Designing a minibinder against a polyhydroxyalkanoic acid system protein

The target is a polyhydroxyalkanoic acid system protein from an Acidobacteriota bacterium.

Target sequence: MRIAVPHNTTKTKAHQVVDRKAQQLLGQFGDKADDVEHDWRGDTLYFKGKARGMSVGGTLEVTDAAVVIDVKLPLLAKPFESRIRQTVERELESLFKTA

Starting binder sequence: SNMSLAELVEKGIEIAAKHGELAEANRAIAEELKEHTDLEELRETLEVVKEMKEMEEQEEEPNEGVIEFLQELIERLEARIKELEAQQ

In silico complex, binder last:
């Protein structure tokens, strides 16, 4: 599942916005999730997590123009990929909606 | 919002139940299962689905269509796991 969303800002600022959101998610799920990890390598965030027996992993790349997320969905999520895509796209757009 | 992947899946099942799409969702999973070979992932998925079914059965107003969907999925997962174990 691959999604690209314009960030309408600088690459550096988009990187900071993504990193702040990633840290918020880690703080919320740290007590309930196993193997939650994220790691920046340049402008690409590598992430993976496992909660309630469902694993998710992927990358988020910050380019000059956009944030590009690539997620490998687990088996149980596959029938709902279209709805999951819409939710992720809206969440990403919301991150960059206000200056 | 801060919805987990599990919550998104549970929401997807609820919406599919409302729109009469549970049989289609079950067939989509059955097609994906034909290509799955990771026994650990399948066994973990089976445990998740069993937990979802137990939770729905304990609701004040259980959705029978959702329970039936989850039971069919359990059976498909168990069959696929047995098939792969026979190949070891």
């Amino acid at each position: 599942m691959r999604i690209a969303v314009p960030h309408n800002t600088t690459k550096t600022k988009a990187h900071q916005v993504v990193d702040r959101k990633a840290q918020q998610l880690l703080g919320q799920f740290g007590d309930k999730a196993d193997d939650v990890e994220h790691d920046w390598r340049g402008d690409t965030l590598y992430f993976k997590g496992k909660a309630r027996g469902m694993s998710v992993g992927g990358t988020l790349e910050v380019t000059d123009a956009a944030v590009v997320i690539d997620v490998k969905l687990p088996l149980l999520a596959k029938p709902f990929e279209s709805r999951i895509r819409q939710t992720v796209e809206r969440e990403l757009e919301s991150l960059f909606k206000t200056a | 919002s801060n919805m987990s992947l599990a919550e998104l899946v549970e929401k997807g099942i609820e919406i599919a139940a409302k729109h009469g799409e549970l049989a289609e969702a079950n067939r989509a999973i059955a097609e994906e299962l034909k290509e799955h070979t990771d026994l650990e992932e399948l066994r973990e998925t089976l445990e998740v689905v069993k937990e979802m079914k137990e939770m729905e059965e304990q609701e004040e107003e259980p959705n029978e269509g959702v329970i039936e969907f989850l039971q069919e999925l359990i059976e498909r997962l168990e069959a696929r796991i047995k098939e792969l174990e026979a190949q070891q």

Every structure and binding outcome here is a prediction from a modeled interface, not a measurement.

1. What happens when the starting binder takes M to F at position 52 and E to K at position 54? It ranks about the same, so the start remains the working design. Both mutations lie on helix 3. The binder's methionine only grazes target M54 and L76, and the phenylalanine only grazes target R52 and L76. Binder position 54 has no steady partner with either charge, so there is probably little to gain or lose.

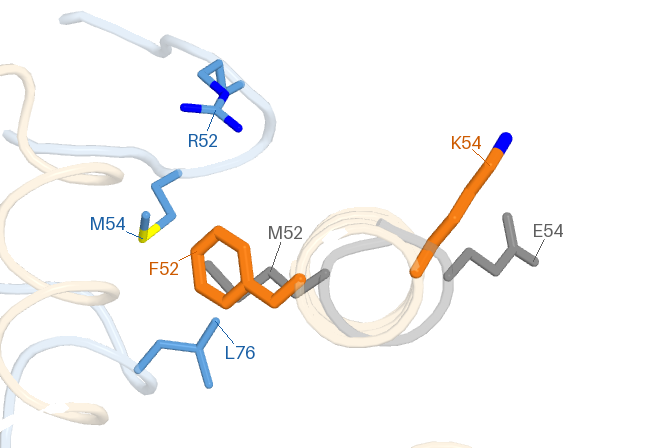
M to F at position 52 and E to K at position 54, with old side chains gray, new ones orange, and target R52, M54 and L76 blue. Dashes in these pictures mark polar contacts in a single prediction; the discussion ignores those that don't recur across predictions.

2. How does the binder fare with G to L at position 12, E to L at position 32 and E to W at position 51? It ranks far worse and cannot be placed reliably on the target. In the working design, E32 on helix 2 rests against target L75 and forms a salt bridge with target K78, which leucine cannot do. Binder G12 brushes target F80, while binder E51 has no steady contact. Lost charge pairing or added bulk could be responsible.

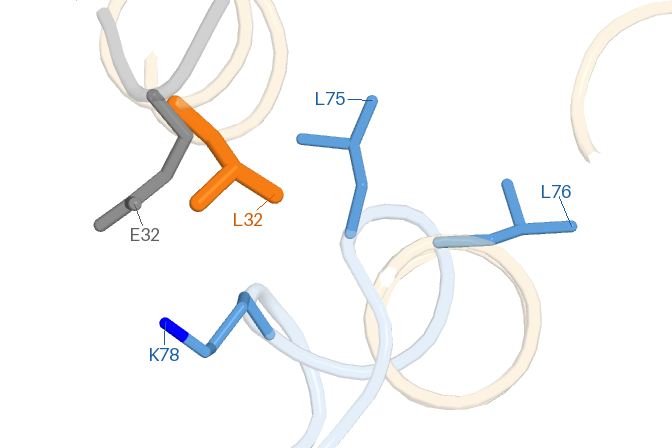
E to L at position 32, overlaid on the earlier pose beside target L75, L76 and K78.

3. What follows from A to I at position 28 and N to S at position 63? The variant underperforms badly in silico, and its binding mode is uncertain. Binder A28, on helix 2, lies against target P79, whereas binder N63 sits in a loop without a target partner. These contacts do not explain the drop, and neither mutation can be blamed individually.

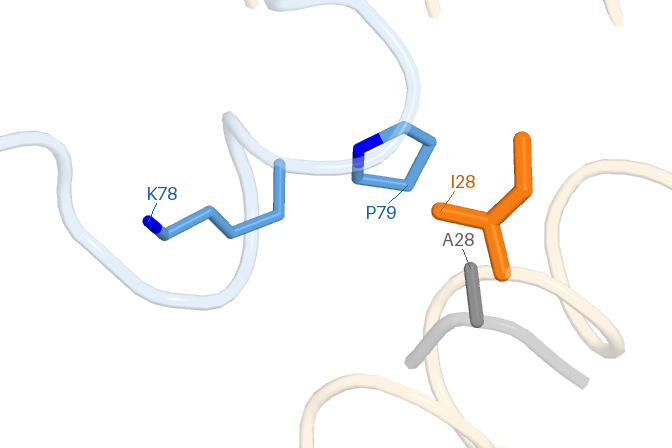
A to I at position 28, with target K78 and P79.

4. Do I to A at position 29, E to K at position 41 and E to S at position 51 help or hurt? They are predicted to destabilize the complex greatly, leaving no dependable bound structure. Binder I29, on helix 2, covers target L75 and P79, while E41 and E51 on the binder's helix 3 make little or no contact. Shortening the isoleucine plausibly leaves a hydrophobic gap, though this step does not isolate that effect.

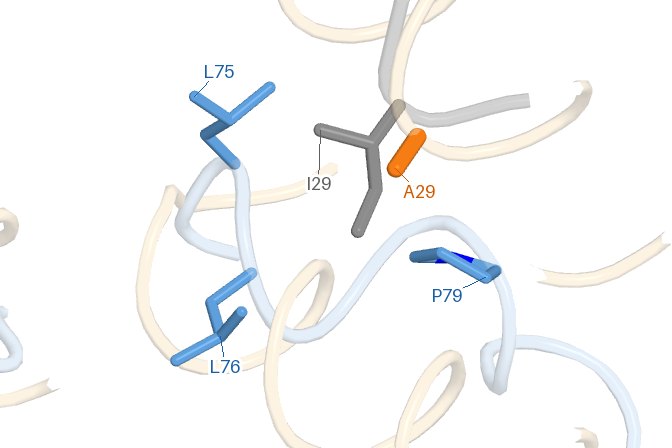
I to A at position 29, superimposed on the earlier pose near target L75, L76 and P79.

5. What is the effect of H to V at position 36, E to D at position 44 and M to E at position 55? The variant ranks far better and becomes the working design, carrying all three forward. On helix 3, binder E55 forms a salt bridge with target R52 where methionine had no steady contact, and the shorter D44 keeps the bridge to target K50. Binder loop position 36 stays unengaged. Elsewhere, binder L5 gains a backbone hydrogen bond to target Q28 and contact with target I84, and binder A25 meets target P79. The new charge pair is an appealing explanation, but the credit belongs to the set.

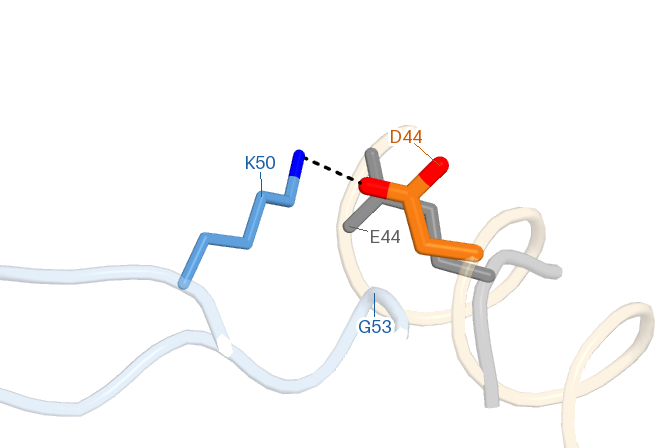
E to D at position 44, with target K50 and G53.

6. Where do I to F at position 13 and E to Y at position 55 leave the binder? It ranks far worse than the working design. On helix 1, the new phenylalanine contacts target F80 as isoleucine did, but the tyrosine gives up the salt bridge to target R52. Binder L5 also loses its hydrogen bond to target Q28, and binder A6 and L8 part from target R52 and I84, respectively. Removing the acid likely contributes.

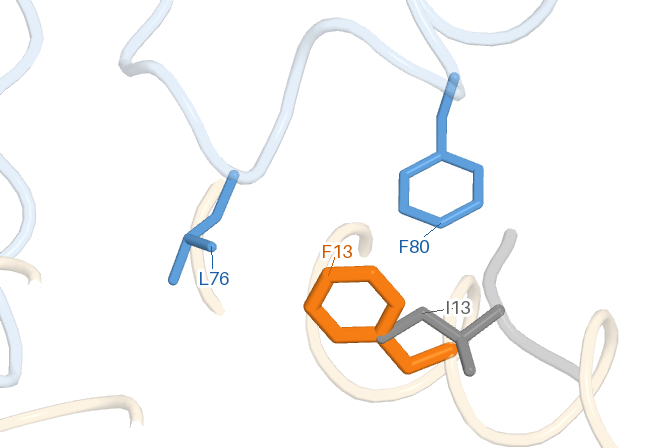
I to F at position 13, with target L76 and F80.

7. What comes of E to L at position 10, E to D at position 40 and E to R at position 55? Together they are predicted to diminish binding sharply. Binder E10 and E55 both pair with target R52 in the working design. Now the leucine has no steady partner and the arginine puts a positive charge near R52, so attraction probably gives way to repulsion. Binder position 40 stays out of lasting contact with either acid.

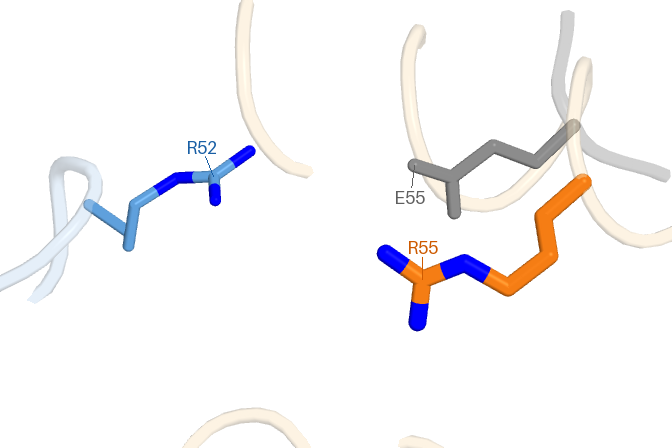
E to R at position 55, with target R52.

8. How does the complex respond to L to K at position 5 and L to M at position 8? The pair is predicted to destabilize it severely, and no trustworthy arrangement emerges. Both leucines belong to the binder's helix 1, where L5 nestles among target V56, P74 and I84, and L8 meets target I84 and T87. Burying a charged lysine in such nonpolar surroundings is likely costly, although the methionine may share the blame.

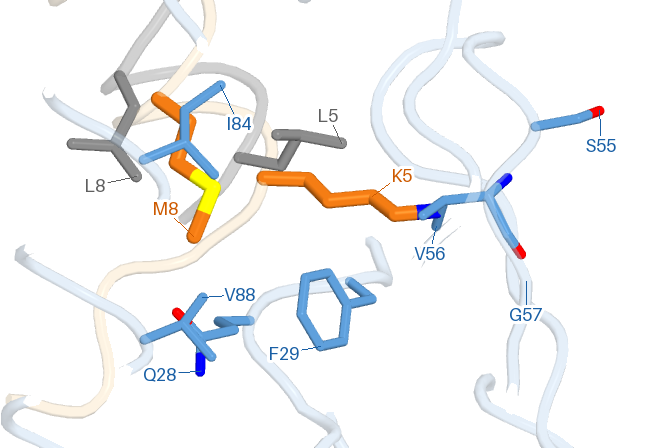
L to K at position 5 and L to M at position 8, overlaid on the earlier pose with target Q28, V56, I84 and their neighbors.

9. What about A to I at position 16 with E to R at position 51? This variant ranks far worse, with no clear placement on the target. In the current working design, E51 forms a salt bridge with target R52, so an arginine there could be repelled. Binder A16, on helix 1, only skims target F80, and a branched side chain might crowd its surroundings. The step cannot separate these possibilities.

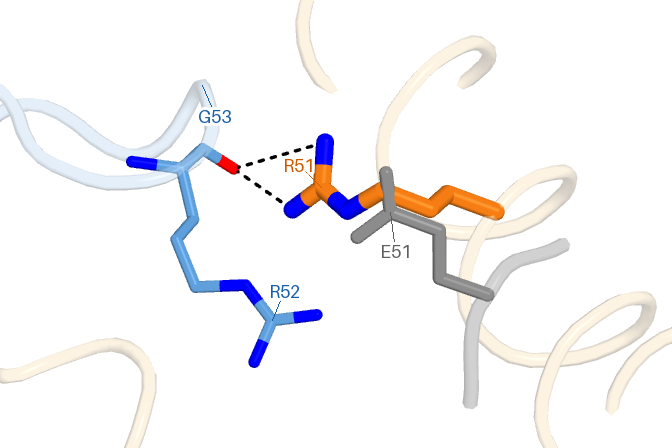
E to R at position 51, with target R52 and G53.

10. How do A to Y at position 6, E to K at position 10 and V to W at position 49 affect the ranking? The variant underperforms by a wide margin in silico. The tyrosine keeps alanine's contact with target R52 and adds target M54, and the tryptophan sits against target L76 as valine did. However, the lysine forfeits the salt bridge to R52, and binder L5 and L8 both leave target I84. Larger side chains apparently do not make up for these losses and may help cause them.

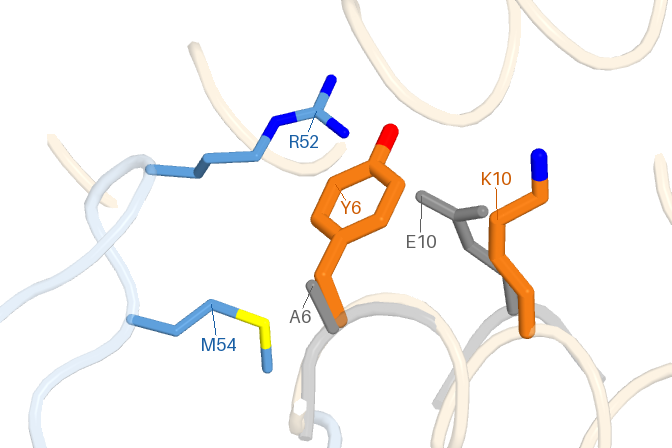
A to Y at position 6 and E to K at position 10, with target R52 and M54.

11. What results from E to W at position 40 and E to N at position 55? The binder ranks worse. Its position 40 has no steady target contact before or after, while the neutral asparagine cannot keep glutamate's salt bridge to target R52. Binder L5 also loses its hold on target Q28 and I84. Of the two mutations, the one at position 55 has the more direct link to the decline.

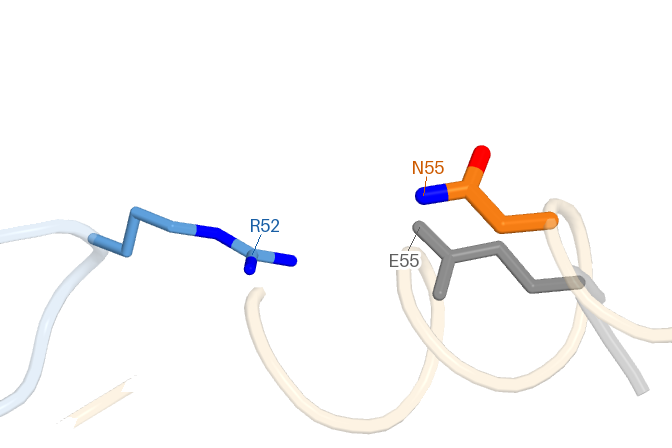
E to N at position 55, with target R52.

12. How does L to K at position 5 fare alongside E to S at position 55? The combination is predicted to diminish binding greatly, and the bound geometry is unresolved. Lysine again replaces the leucine that fits among target V56, P74 and I84, and serine removes a charged partner of target R52. Both variants with this lysine fare poorly, suggesting a need for a nonpolar side chain, though neither tests it alone.

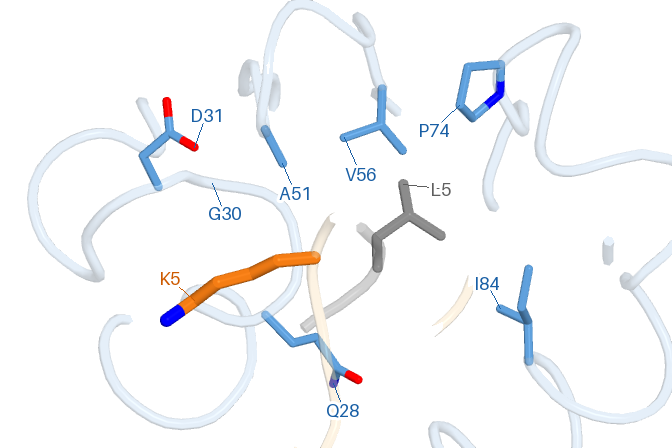
L to K at position 5, superimposed on the earlier pose among target residues including Q28, V56, P74 and I84.

13. What do D to E at position 44 and E to I at position 55 do? They make the binder rank far worse. The longer acid still pairs with target K50, but isoleucine merely brushes target R52 where glutamate formed a salt bridge. Binder E51 loses its own bridge to R52, and the hydrogen bond to target Q28 disappears. A bridge gained between binder E32 and target K78 evidently does not compensate.

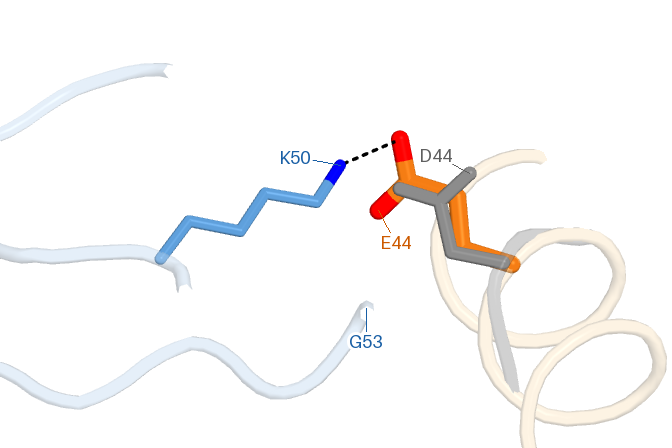
D to E at position 44, with target K50 and G53.

14. What happens with M to E at position 3 and A to I at position 28? The variant outperforms the working design in silico and replaces it, keeping both mutations. Binder position 3, in the opening loop, only grazes target Q28 either way. On helix 2, isoleucine retains alanine's contact with target P79 and also reaches target K78, so fuller packing may explain the gain. The same mutation appears in the much poorer variant of step 3, which suggests that its companion mutation or the surrounding sequence matters.

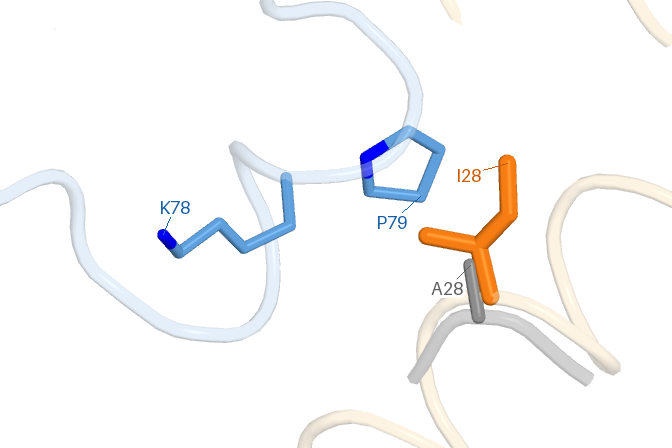
A to I at position 28, beside target K78 and P79.

15. How does the design respond to E to D at position 7 and G to L at position 12? These helix 1 mutations are predicted to destabilize the complex substantially. The aspartate gains a salt bridge with target R52, and the leucine reaches target F80, R83 and I84 where glycine scarcely met F80. Yet binder L5 loses its bond to target Q28, and binder L5 and L8 both lose I84. The added bulk may displace the helix, so that new contacts come at the expense of better ones.

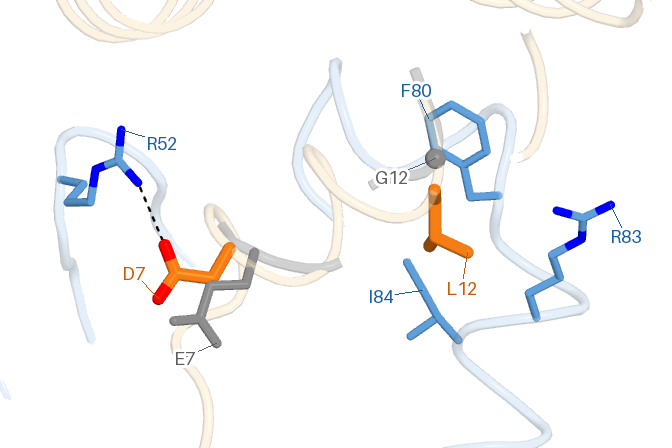
G to L at position 12 and E to D at position 7, with target R52, F80, R83 and I84.

16. What is the result of S to T at position 4, E to D at position 7 and D to E at position 44? The variant ranks far worse, conservative as the mutations are. Threonine loses serine's faint contact with target Q28 and G30, binder position 7 remains unpaired, and binder position 44 still bridges to target K50. Binder S1 gains hydrogen bonding to target E91, while binder L5 lets go of target Q28 and V56. A shift near the start of helix 1 may be responsible.

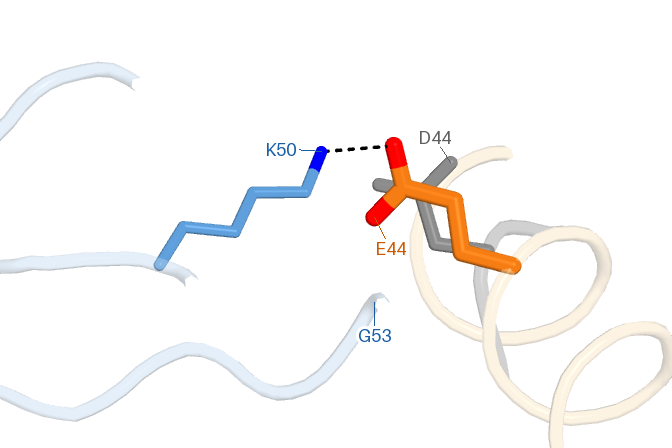
D to E at position 44, beside target K50 and G53.

17. Where does the binder stand after E to S at position 10, L to E at position 33 and L to F at position 77? It underperforms in silico. On helix 4, the phenylalanine settles against target L75 and L76, where leucine hardly reached L75. But serine drops the salt bridge to target R52, and binder position 33 now presses an acid against the nonpolar L75. These costs probably outweigh the extra packing.

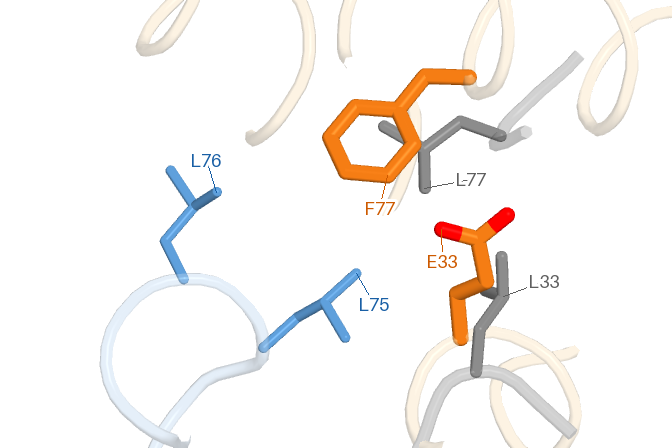
L to F at position 77 and L to E at position 33, with target L75 and L76.

18. What follows from A to S at position 25 and E to Q at position 41? They are predicted to diminish binding markedly. Binder position 25 still lies against target P79, and binder position 41 still only skims target L75, so the local contacts do not explain the result. Farther away, binder L5 loses its bond to target Q28 and binder V9 leaves target M54. A polar serine may be poorly suited to the nonpolar face of the proline.

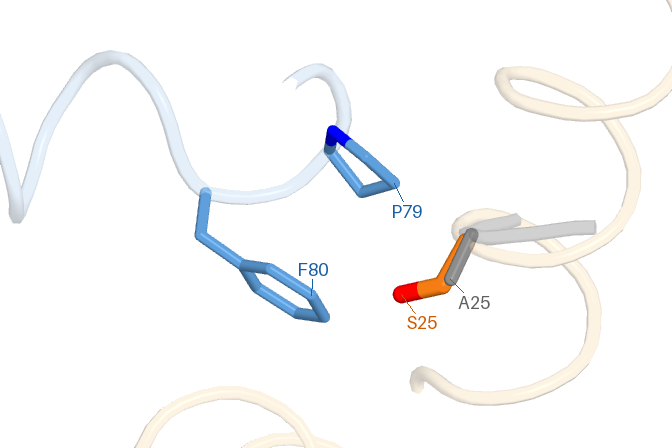
A to S at position 25, with target P79 and F80.

The best design overall comes from step 14 and ranks far better than the start, with a confidently predicted interface. It carries M to E at position 3, A to I at position 28, H to V at position 36, E to D at position 44 and M to E at position 55.

Final binder sequence: SNESLAELVEKGIEIAAKHGELAEANRIIAEELKEVTDLEELRDTLEVVKEMKEEEEQEEEPNEGVIEFLQELIERLEARIKELEAQQ

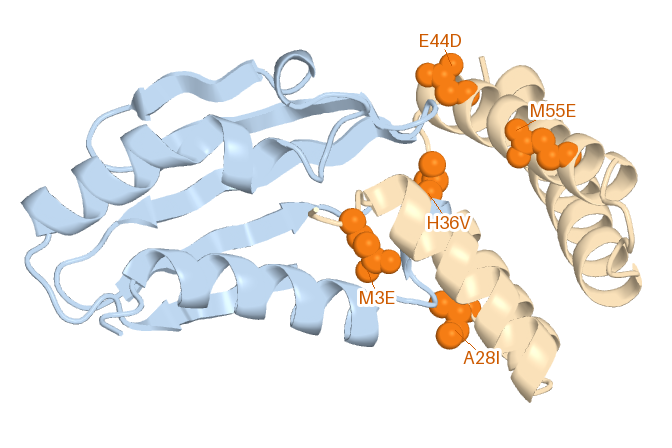
The whole final complex, with the target pale blue, the binder pale orange and side chains that differ from the start as orange spheres.

The predictions favor a nonpolar binder surface around the target's stretch from P74 to I84. On helix 1, binder L5, L8, V9 and I13 cover target M54, V56, P74, L76, F80 and I84. On helix 2, binder A25, I28, I29 and L33 surround target L75, K78 and P79, and on helix 3, binder T45, V48 and V49 hold target L76. Around this core, the predictions favor acids facing the target's basic residues: binder E10 and E55 for target R52, and binder D44 for target K50. They also favor keeping the backbone hydrogen bond from binder L5 to target Q28, which many lower-ranked variants lose.

The changes to avoid, by these predictions, are removing or reversing the negative charges around target R52, putting charged or polar side chains at binder positions 5, 25 and 33, shrinking binder I29, and adding bulk at binder G12. Because every step combines mutations, each preference is an inference, with the most consistent support going to the acids that face target R52.